# Antibody variants against a rat pancreatic-type ribonuclease

The antibody Fv covers the first two helices of pancreatic delta-type ribonuclease from Rattus tiomanicus, the proline-rich loop between them and an adjoining, largely nonpolar pocket.

Target sequence: RKPSVQDFKRQHMDPGSPPNSRPTICNQMMKRRGITKDSCKPVNTFLHESGQRVQAICSQRQMTCKTSSRKNCHKSSSTLHITDCNLKGSSKYPNCDYTTTNRQKHIIIACEGNPLVPVHYDASV

Starting design: VH: QITLKESGPTLVKPTQTLTLTCSFSGFSLTTSDVEVGWIRQPPGKALEWLALIGWKDDDTHTTSLKTRLTISKDTSKNQVVLTMTNMDPVDTATYYCARLGEVDFSFAPVIDIWGQGTTVTVSS VL: ELVLTQPPSVSAAPGQKVTISCSGSSSYFGRLTVSWYQQLPGTAPKLLIYDNNKRPSGIPDRFSGSKSGTSATLGITGLQTGDEADYYCGTFLSFTLEWVFGGGTELTVL

A model of the two together, with the target as the first chain:
């Protein structure tokens, strides 16, 4: 199954999160977006930026992805507001418990299609 | 051509359960990244979102009504069904089904196609 | 909870320009996109503007949209009597997977 722009939106886009996210925001979001429906995904990042701003990353220079040999990745020209959700070591499905870490970082995403649209979150730097 | 049409009773009594069916054509919920949702509009009042369902059977409901609402789909019939329990006269409204989808290359979902609506009156 | 506020009514003469505002009650609305819907009397709503300022096929360019900060604006130039309708702004809350609509604005063409 190939990543889609809709999977990217569901797993990573959160332009409307409340200010001053609480420590349990990752637990709420990972569940609400169906990401923990069948297992506890170890790591997931939410992006607190407009869809337009994130899609514009696909216009940046192409690069090799950090997590694969594919060359369809693009790095953001500026830092973005993100939340990193990391599964706590003692957590077991169905009780997925995450740490919530808010950051400002550049991101690397894979883009596909015509026009190019985000389909995969690769990394932050 | 994409169409959606609402069907169901136009009159229900208080405490009864309302069941509305949205029949659609021109798209599918099995292989597409679109959703179908329900919005209502009481007479002379604003639009109110109720619920949506998509291709992964992930559904959401407006918080104030979540205990009263159930939404389901039958992808083989291109149908979405809304069930609302314990109807009250304040639930009198026109009920619309609608498609949430990507218009052109929009990154955010938008309600791009609306059904004609069905008016439901809740009265003794 | 996000509330979108619109003026209850606006009016202008045929041929004139009108704007309809949509103000969000929270700063995070600034990161969301807005869509606008036209509801002619007795009919279902129709999409006019999506992604803040884009028109779907079939919508004339006298309808325009913009968004700055927590305020969005629908503009209509060259008003026609057929533009008399209720206009709603709406946005999708990615956190809760819910739609929020403004209260609607009744446009009268005098």
């Amino acid at each position: 199954r190939k990543p889609s722009v809709q999977d990217f939106k569901r797993q990573h886009m959160d332009p409307g999160s409340p200010p001053n996210s609480r420590p349990t925001i990752c637990n709420q979001m990972m569940k609400r977006r169906g990401i923990t429906k069948d297992s506890c995904k170890p790591v997931n990042t939410f992006l607190h930026e407009s869809g337009q701003r994130v899609q514009a990353i696909c216009s940046q220079r192409q690069m090799t992805c950090k997590t694969s040999s594919r060359k369809n990745c693009h790095k953001s020209s500026s830092t973005l507001h993100i939340t990193d959700c990391n599964l706590k070591g003692s957590s077991k499905y169905p009780n997925c418990d995450y740490t919530t870490t808010n950051r400002q970082k550049h991101i690397i995403i894979a883009c596909e299609g015509n026009p190019l649209v985000p389909v995969h979150y690769d990394a932050s730097v | 051509q994409i169409t959606l049409k609402e069907s169901g009773p136009t009159l229900v009594k208080p405490t009864q359960t309302l069941t509305l069916t949205c029949s659609f054509s021109g798209f599918s919920l099995t292989t597409s990244d679109v959703e179908v949702g329900w919005i209502r509009q009481p007479p002379g009042k604003a639009l109110e979102w109720l619920a949506l369902i998509g291709w992964k059977d992930d559904d959401t409901h407006t918080t104030s009504l979540k205990t009263r609402l159930t939404i389901s789909k039958d992808t083989s019939k291109n149908q979405v069904v809304l069930t609302m329990t314990n109807m009250d006269p304040v639930d009198t409204a026109t009920y619309y089904c609608a498609r949430l989808g990507e218009v052109d290359f929009s990154f955010a979902p938008v309600i791009d196609i609306w059904g004609q609506g069905t008016t439901v009156t809740v009265s003794s | 909870e996000l509330v979108l506020t619109q003026p209850p009514s606006v009016s202008a003469a045929p041929g004139q320009k009108v704007t309809i505002s949509c103000s969000g009650s929270s700063s995070y609305f600034g990161r969301l996109t807005v869509s606008w819907y036209q509801q002619l009397p007795g009919t279902a709503p129709k999409l006019l503007i999506y992604d803040n300022n884009k028109r779907p096929s079939g919508i004339p360019d006298r309808f325009s949209g913009s968004k700055s900060g927590t305020s969005a604006t629908l503009g209509i130039t060259g008003l026609q009597t057929g533009d008399e309708a209720d206009y709603y702004c709406g946005t999708f809350l990615s956190f809760t997977l819910e739609w929020v609509f403004g209260g609607g604005t009744e446009l009268t063409v005098l």

All structures and outcomes are computed rather than measured, so each ranking reflects how a structure prediction model judges the interface. Numbering is sequential along each chain. Antibody residues are marked heavy or light, and unmarked residues belong to the target. Each variant is built from and compared with the current lead, initially the starting design.

## 1. Heavy F107Y, light F95Y and light T96S

Heavy Phe107 occupies the pocket formed by Val5, Lys9, Met13, Gly51 and Pro118. Light Phe95 rests on Pro18, Ile25 and Met29, and light Thr96 grazes Arg32. The variant ranks far worse. No reliable pose emerges, so contacts cannot explain why these conservative swaps cost so much together.

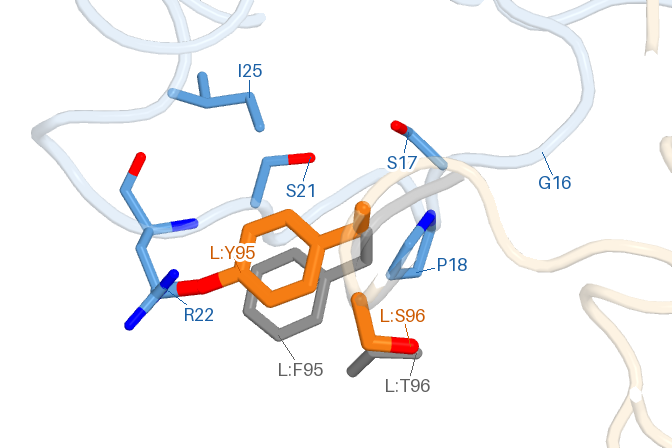
Light F95Y and T96S near Pro18, Arg22 and Ile25, superposed on the new pose, with old side chains gray, new ones orange and target residues blue. Only one of the repeated predictions is pictured each time, with dashes for its possible hydrogen bonds; the text follows the consensus of the predictions, so the two can differ.

## 2. Heavy K56Y, light S94T and light T96S

Heavy Lys56, in CDR-H2, sits near the like-charged Arg10. In CDR-L3, light Ser94 hydrogen-bonds to Asp14 and light Thr96 brushes Arg32. This combination ranks better and becomes the current lead.

Heavy Tyr56 lies against Arg33, Gly34 and Lys37. Light Thr94 keeps the Asp14 bond, touches Pro15 and bonds to the Gly16 backbone, while light Ser96 makes no lasting contact. Relief of charge repulsion and a closer fit to the loop may both contribute.

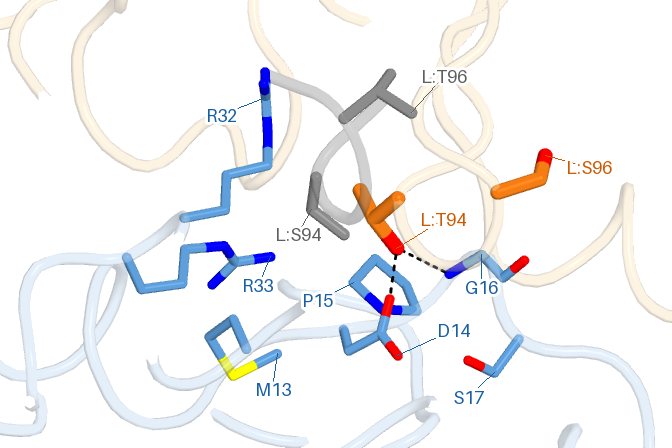
Light S94T and T96S with Asp14, Pro15, Gly16 and Arg32.

## 3. Heavy Y56Q, heavy F107M and light F92E

Heavy Tyr56 touches Arg33, Gly34 and Lys37, heavy Phe107 sits in the pocket, and light Phe92 has no stable partner. The ranking is about the same, and the current lead stays. In a shifted pose, heavy Gln56 hydrogen-bonds to Arg1 and Asp7, while heavy Met107 contacts Phe8, Lys9, Met13, Gln55 and Pro118. A flexible hydrophobic side chain apparently can stand in for the ring.

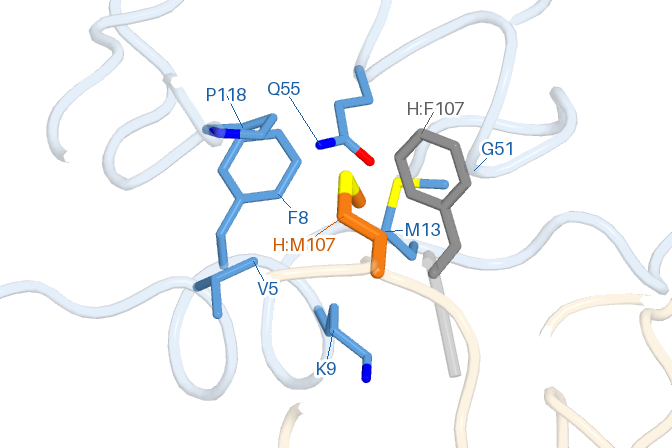
Heavy F107M, superposed on the new pose, among Phe8, Lys9, Met13 and Pro118.

## 4. Heavy E35G, heavy W55Y and light T94G

Heavy Glu35 makes no consistent contact, heavy Trp55 leans on Arg10, and light Thr94 engages Asp14, Pro15 and Gly16. The result ranks far worse and has no dependable pose. Glycine at light 94 removes a contacting side chain and may loosen CDR-L3, though the heavy swaps could also matter.

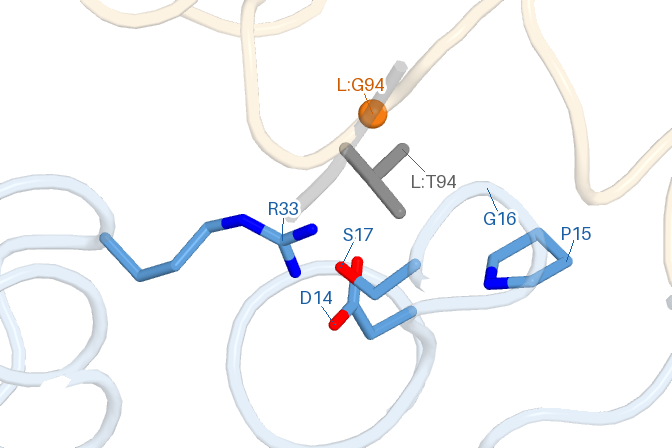
Light T94G beside Asp14, Pro15 and Gly16.

## 5. Heavy D59N and light Y28S

Heavy Asp59 has no steady partner, while light Tyr28, in CDR-L1, covers Gly16 and Pro18. The pair ranks better, and both swaps carry forward. Light Ser28 retains only the Gly16 contact, and heavy Asn59 remains unengaged. Light Phe95 leaves Pro18 and gains packing against Gln28 and Arg32. The smaller serine may let the light chain settle toward the second helix, but neither swap is tested alone.

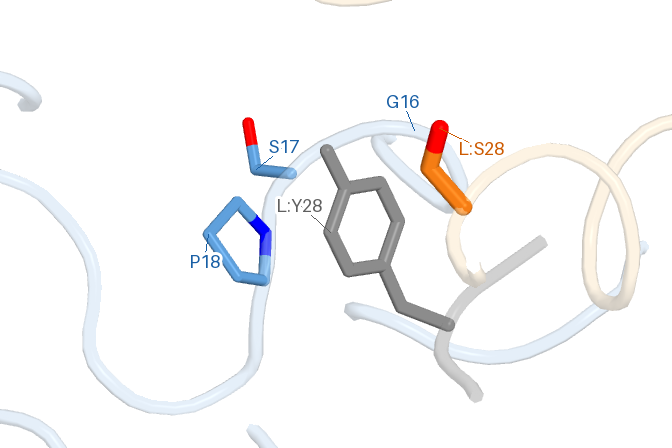
Light Y28S next to Gly16, Ser17 and Pro18.

## 6. Heavy E35G, V103G and F107Y

Of the three original residues, only heavy Phe107 steadily meets the target, at Lys9, Met13, Gly51 and Pro118. This variant ranks about level and is not adopted. The pose changes: heavy Tyr107 moves to Lys9, Arg10 and Arg33, heavy Phe105 gains Phe8 and Met13, and the backbones of heavy Gly103 and heavy Asp104 bond to Lys9. One CDR-H3 ring seems to compensate for the other at the pocket.

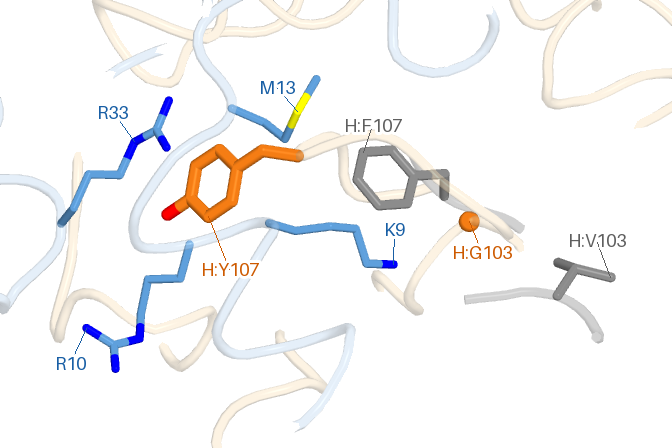
Heavy F107Y and V103G, superposed on the new pose, with Lys9, Arg10 and Arg33.

## 7. Heavy Y56H, heavy F107R and light L97Y

Heavy Tyr56 now only skims Arg10 and Arg33, heavy Phe107 fills the pocket, and light Leu97 lies against Arg32 and Arg33. Together the swaps rank far worse, and the antibody cannot be placed with confidence. Arginine at heavy 107 plausibly suits neither the nonpolar pocket nor nearby Lys9, although its effect is not isolated.

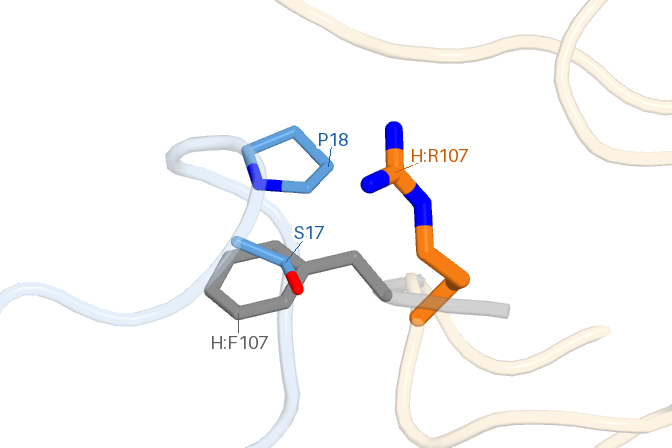
Heavy F107R, superposed on the new pose, near Ser17 and Pro18.

## 8. Heavy T60V, light S28N and light T94G

Heavy Thr60 lacks a regular contact, light Ser28 touches Gly16, and light Thr94 engages Asp14, Pro15, Gly16 and Arg33. The design ranks far worse, with an uncertain pose. It shares only light T94G with variant 4, which strengthens the inference that glycine is poorly tolerated there.

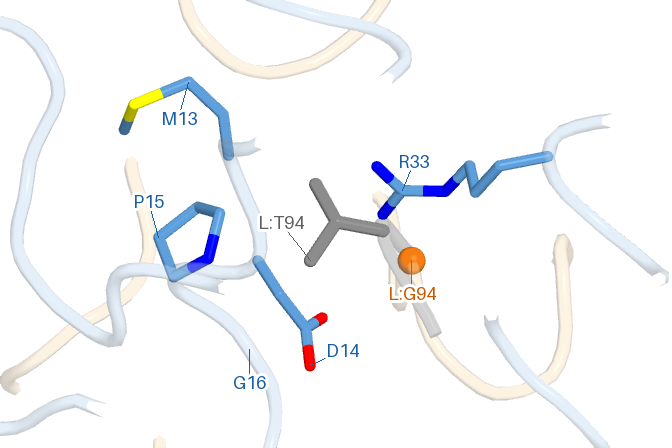
Light T94G with Asp14, Pro15, Gly16 and Arg33.

## 9. Heavy D33L, heavy D57G and light R31I

Heavy Asp33 forms a salt bridge with Arg1, while heavy Asp57 has no fixed partner. Light Arg31 lies on Pro15 and hydrogen-bonds to the Pro15 and Ser17 backbone. This set ranks far worse and yields no trustworthy pose. Isoleucine's side chain cannot donate those bonds, and removing the acids may reduce attraction to a basic surface.

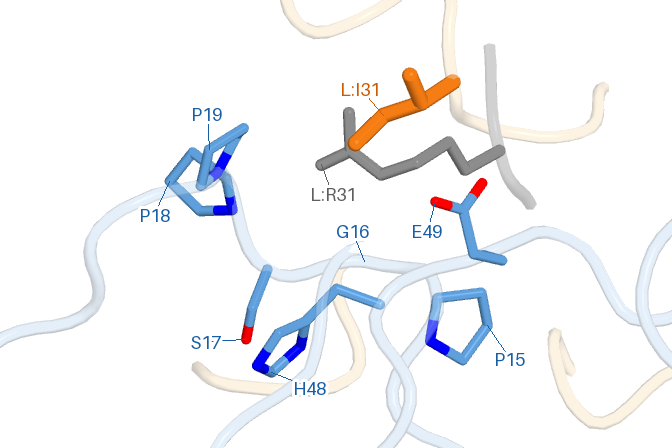
Light R31I near Pro15, Ser17, His48 and Glu49.

## 10. Heavy S32L, heavy F107I and light R31Y

Heavy Ser32 makes no persistent contact, heavy Phe107 occupies the pocket, and light Arg31 holds the loop at Pro15 and Ser17. The ranking is far worse, with the pose unresolved. Losing light Arg31 is a suspect shared with variant 9, but branched isoleucine may also fit the pocket badly.

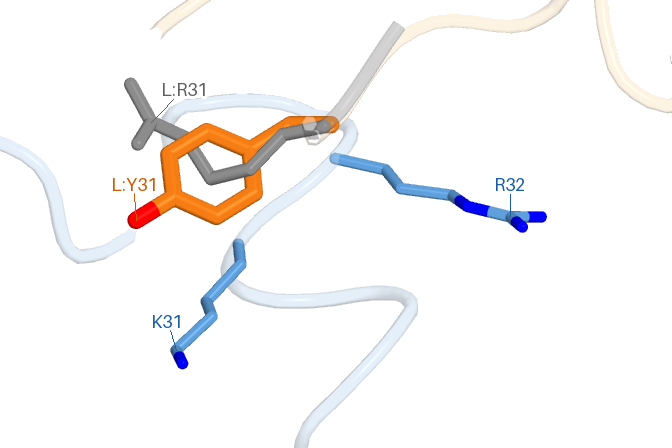
Light R31Y, superposed on the new pose, near target Lys31 and Arg32.

## 11. Heavy E35D, heavy A108P and light T94S

Heavy Glu35 has no stable contact, heavy Ala108 just reaches Lys9, and light Thr94 meets Asp14, Pro15, Gly16 and Arg33. The variant probably ranks worse and is set aside. Light Ser94 keeps all those partners, and neither new heavy residue engages the target. Heavy Phe107 loses Gly51, but contacts are gained elsewhere, leaving no clear explanation.

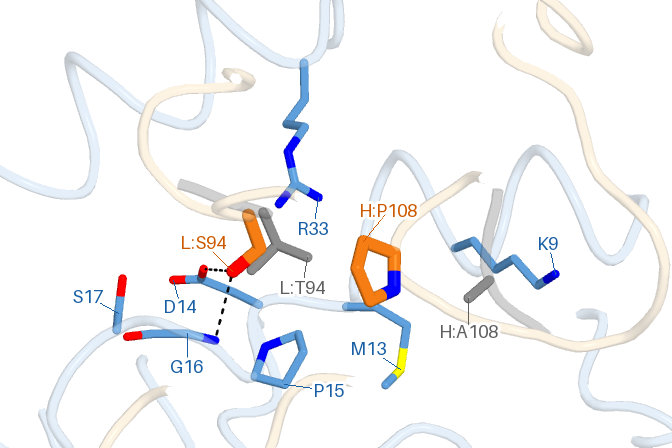
Light T94S and heavy A108P with Lys9, Asp14, Pro15 and Arg33.

## 12. Heavy D33T, heavy F105W and light L32N

Heavy Asp33 pairs with Arg1, heavy Phe105 touches Pro115, and light Leu32 covers Pro15 and Gly16. These swaps rank far worse, leaving no convincing pose. A lost charge pair, a bulkier ring or a polar amide against proline could each be responsible.

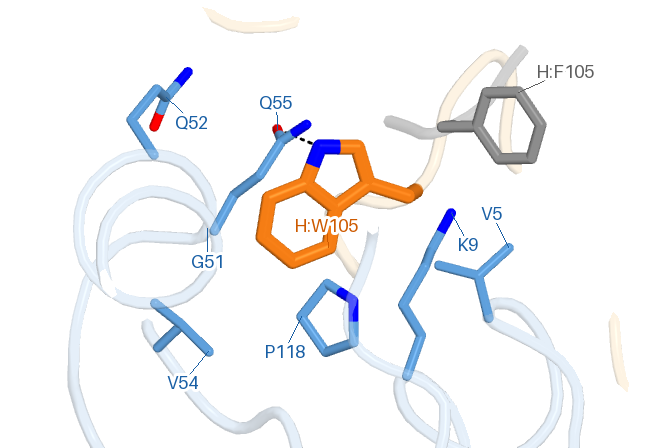
Heavy F105W, superposed on the new pose, near Val5, Lys9, Gln55 and Pro118.

## 13. Heavy E102Y, heavy F107W and light T94Y

Heavy Glu102 touches Gln6 and forms a salt bridge with Lys9, heavy Phe107 sits in the pocket, and light Thr94 bonds to Asp14 and Gly16. The ranking hardly moves, so the current lead remains.

Heavy Tyr102 rests against Gln6 and Lys9, and heavy Trp107 fills the pocket and hydrogen-bonds to Gln55. Light Tyr94 keeps only Pro15 and Arg33, and light Arg31 loses its bonds to the loop. New heavy-chain contacts may offset these losses, which suggests that the lost bonds are not indispensable.

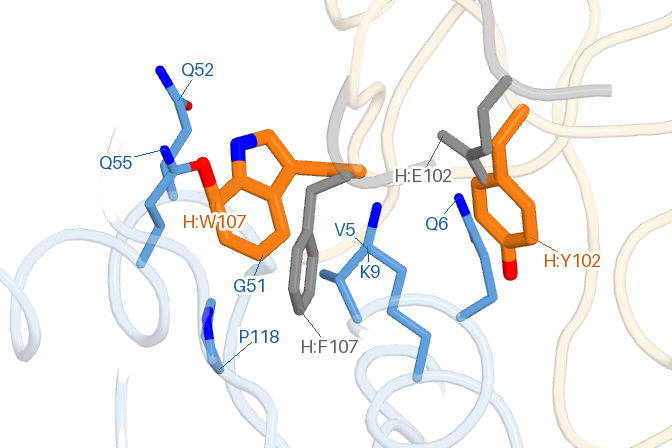
Heavy F107W and E102Y among Gln6, Lys9, Gln55 and Pro118.

## 14. Heavy T60S, heavy V103G and light F95Y

Neither heavy Thr60 nor heavy Val103 steadily touches the target, while light Phe95 lies against Arg22, Ile25, Gln28, Met29 and Arg32. Ranking better, this variant becomes the current lead. Light Tyr95 keeps Ile25, Met29 and Arg32 and hydrogen-bonds to Gln28. Heavy Gly103 grazes Lys9, and heavy Ser60 stays unengaged.

CDR-H3 also rearranges: heavy Phe105 takes the pocket, and heavy Phe107 moves to Lys9, Arg10 and Arg33. Variant 6 shows a similar move, so the shared glycine probably permits it. Because that variant only ranks level, the new bond to Gln28 may also matter here.

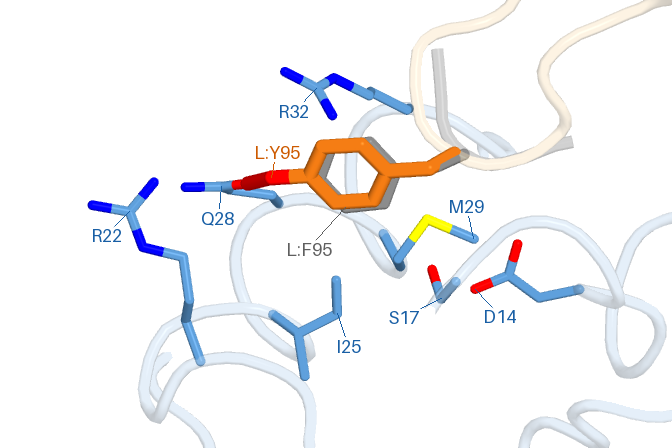
Light F95Y beside Ile25, Gln28, Met29 and Arg32.

## 15. Heavy F105H and F107Y

Heavy Phe105 now contacts Val5, Phe8, Lys9, Gly51, Gln55 and Pro118, with heavy Phe107 against Lys9, Arg10 and Arg33. The pair ranks far worse. In an altered pose, heavy His105 withdraws to Pro115, heavy Tyr107 enters the pocket, and the light chain loses bonds to Pro15 and Gly16. Histidine is likely too polar to hold the pocket.

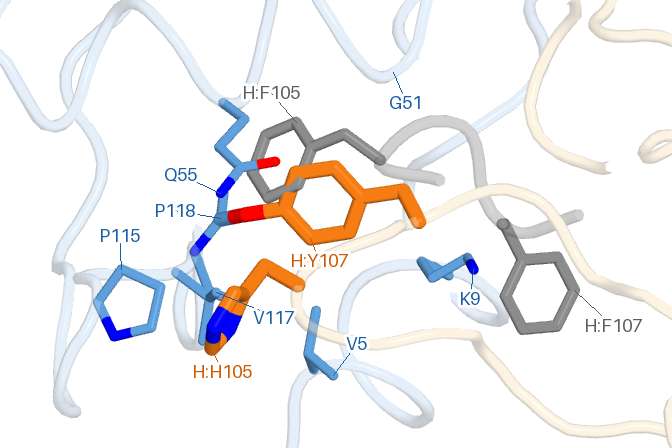
Heavy F107Y and F105H, superposed on the new pose, with Val5, Lys9, Pro115 and Pro118.

## 16. Heavy E35G and F105H

Heavy Glu35 has no lasting partner, and heavy Phe105 fills the pocket. With these swaps the design ranks worse. Heavy His105 makes only a hydrogen bond to Gln55, and heavy Phe107 loses Lys9. That polar contact seems a poor exchange for broad hydrophobic packing, although an indirect effect of heavy Gly35 remains possible.

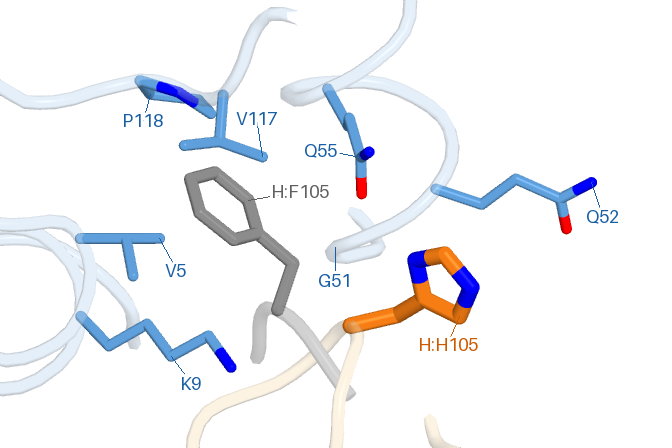
Heavy F105H near Val5, Lys9, Gln55 and Pro118.

## 17. Heavy E35G, F105H and F107Y

Heavy Glu35 is unengaged, heavy Phe105 holds the pocket, and heavy Phe107 lies along Lys9, Arg10 and Arg33. The variant ranks worse than the current lead. Heavy Tyr107 hydrogen-bonds to Arg33 and the Met13 backbone, but heavy His105 reaches only Gln55. The added bonds apparently do not make up for the vacated pocket.

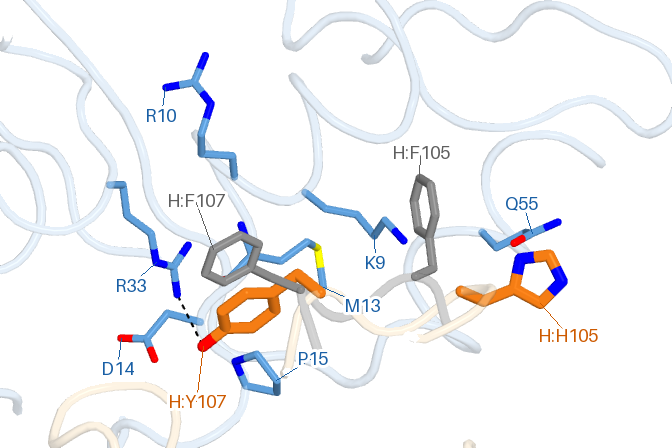
Heavy F107Y and F105H with Lys9, Met13, Arg33 and Gln55.

## The final design and what the target favors

Variant 14 is the best overall and ranks far better than the start, with moderate confidence in its predicted interface. It carries heavy K56Y, D59N, T60S and V103G, and light Y28S, S94T, F95Y and T96S.

Final design: VH: QITLKESGPTLVKPTQTLTLTCSFSGFSLTTSDVEVGWIRQPPGKALEWLALIGWYDDNSHTTSLKTRLTISKDTSKNQVVLTMTNMDPVDTATYYCARLGEGDFSFAPVIDIWGQGTTVTVSS VL: ELVLTQPPSVSAAPGQKVTISCSGSSSSFGRLTVSWYQQLPGTAPKLLIYDNNKRPSGIPDRFSGSKSGTSATLGITGLQTGDEADYYCGTFLTYSLEWVFGGGTELTVL

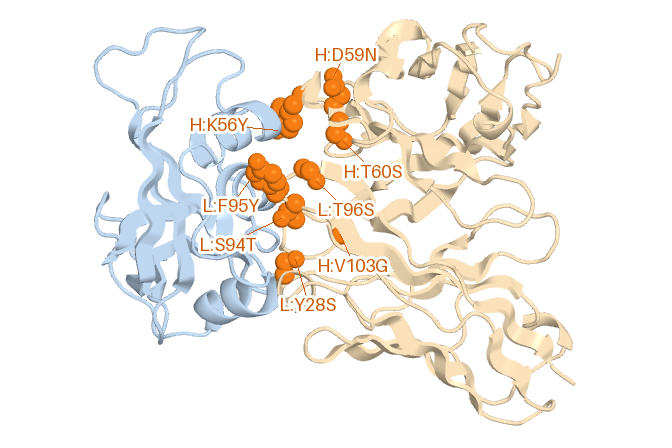
The final complex, with the target pale blue, the antibody pale orange and side chains that differ from the start as orange spheres.

Because the swaps come in groups, preferences at single positions are inferences. The predictions favor a large hydrophobic side chain in the pocket around Val5, Gly51 and Pro118. Heavy Phe105 supplies it, probably helped by flexible heavy Gly103, while heavy Phe107 lies along the neighboring basic side chains. Around them, acidic or neutral residues suit the positive surface: heavy Glu102 pairs with Lys9, heavy Asp57 pairs with Lys37, and heavy Tyr56 rests on Arg10.

Along the proline-rich loop, the favored set is a small residue at light 28, arginine at light 31, nonpolar leucine at light 32 and threonine at light 94. On the second helix, light Tyr95 offers both a ring for Ile25 and Met29 and a hydrogen bond for Gln28. The predictions disfavor histidine at heavy 105, glycine at light 94, replacement of light Arg31, and positive charge facing Lys9 or Arg10.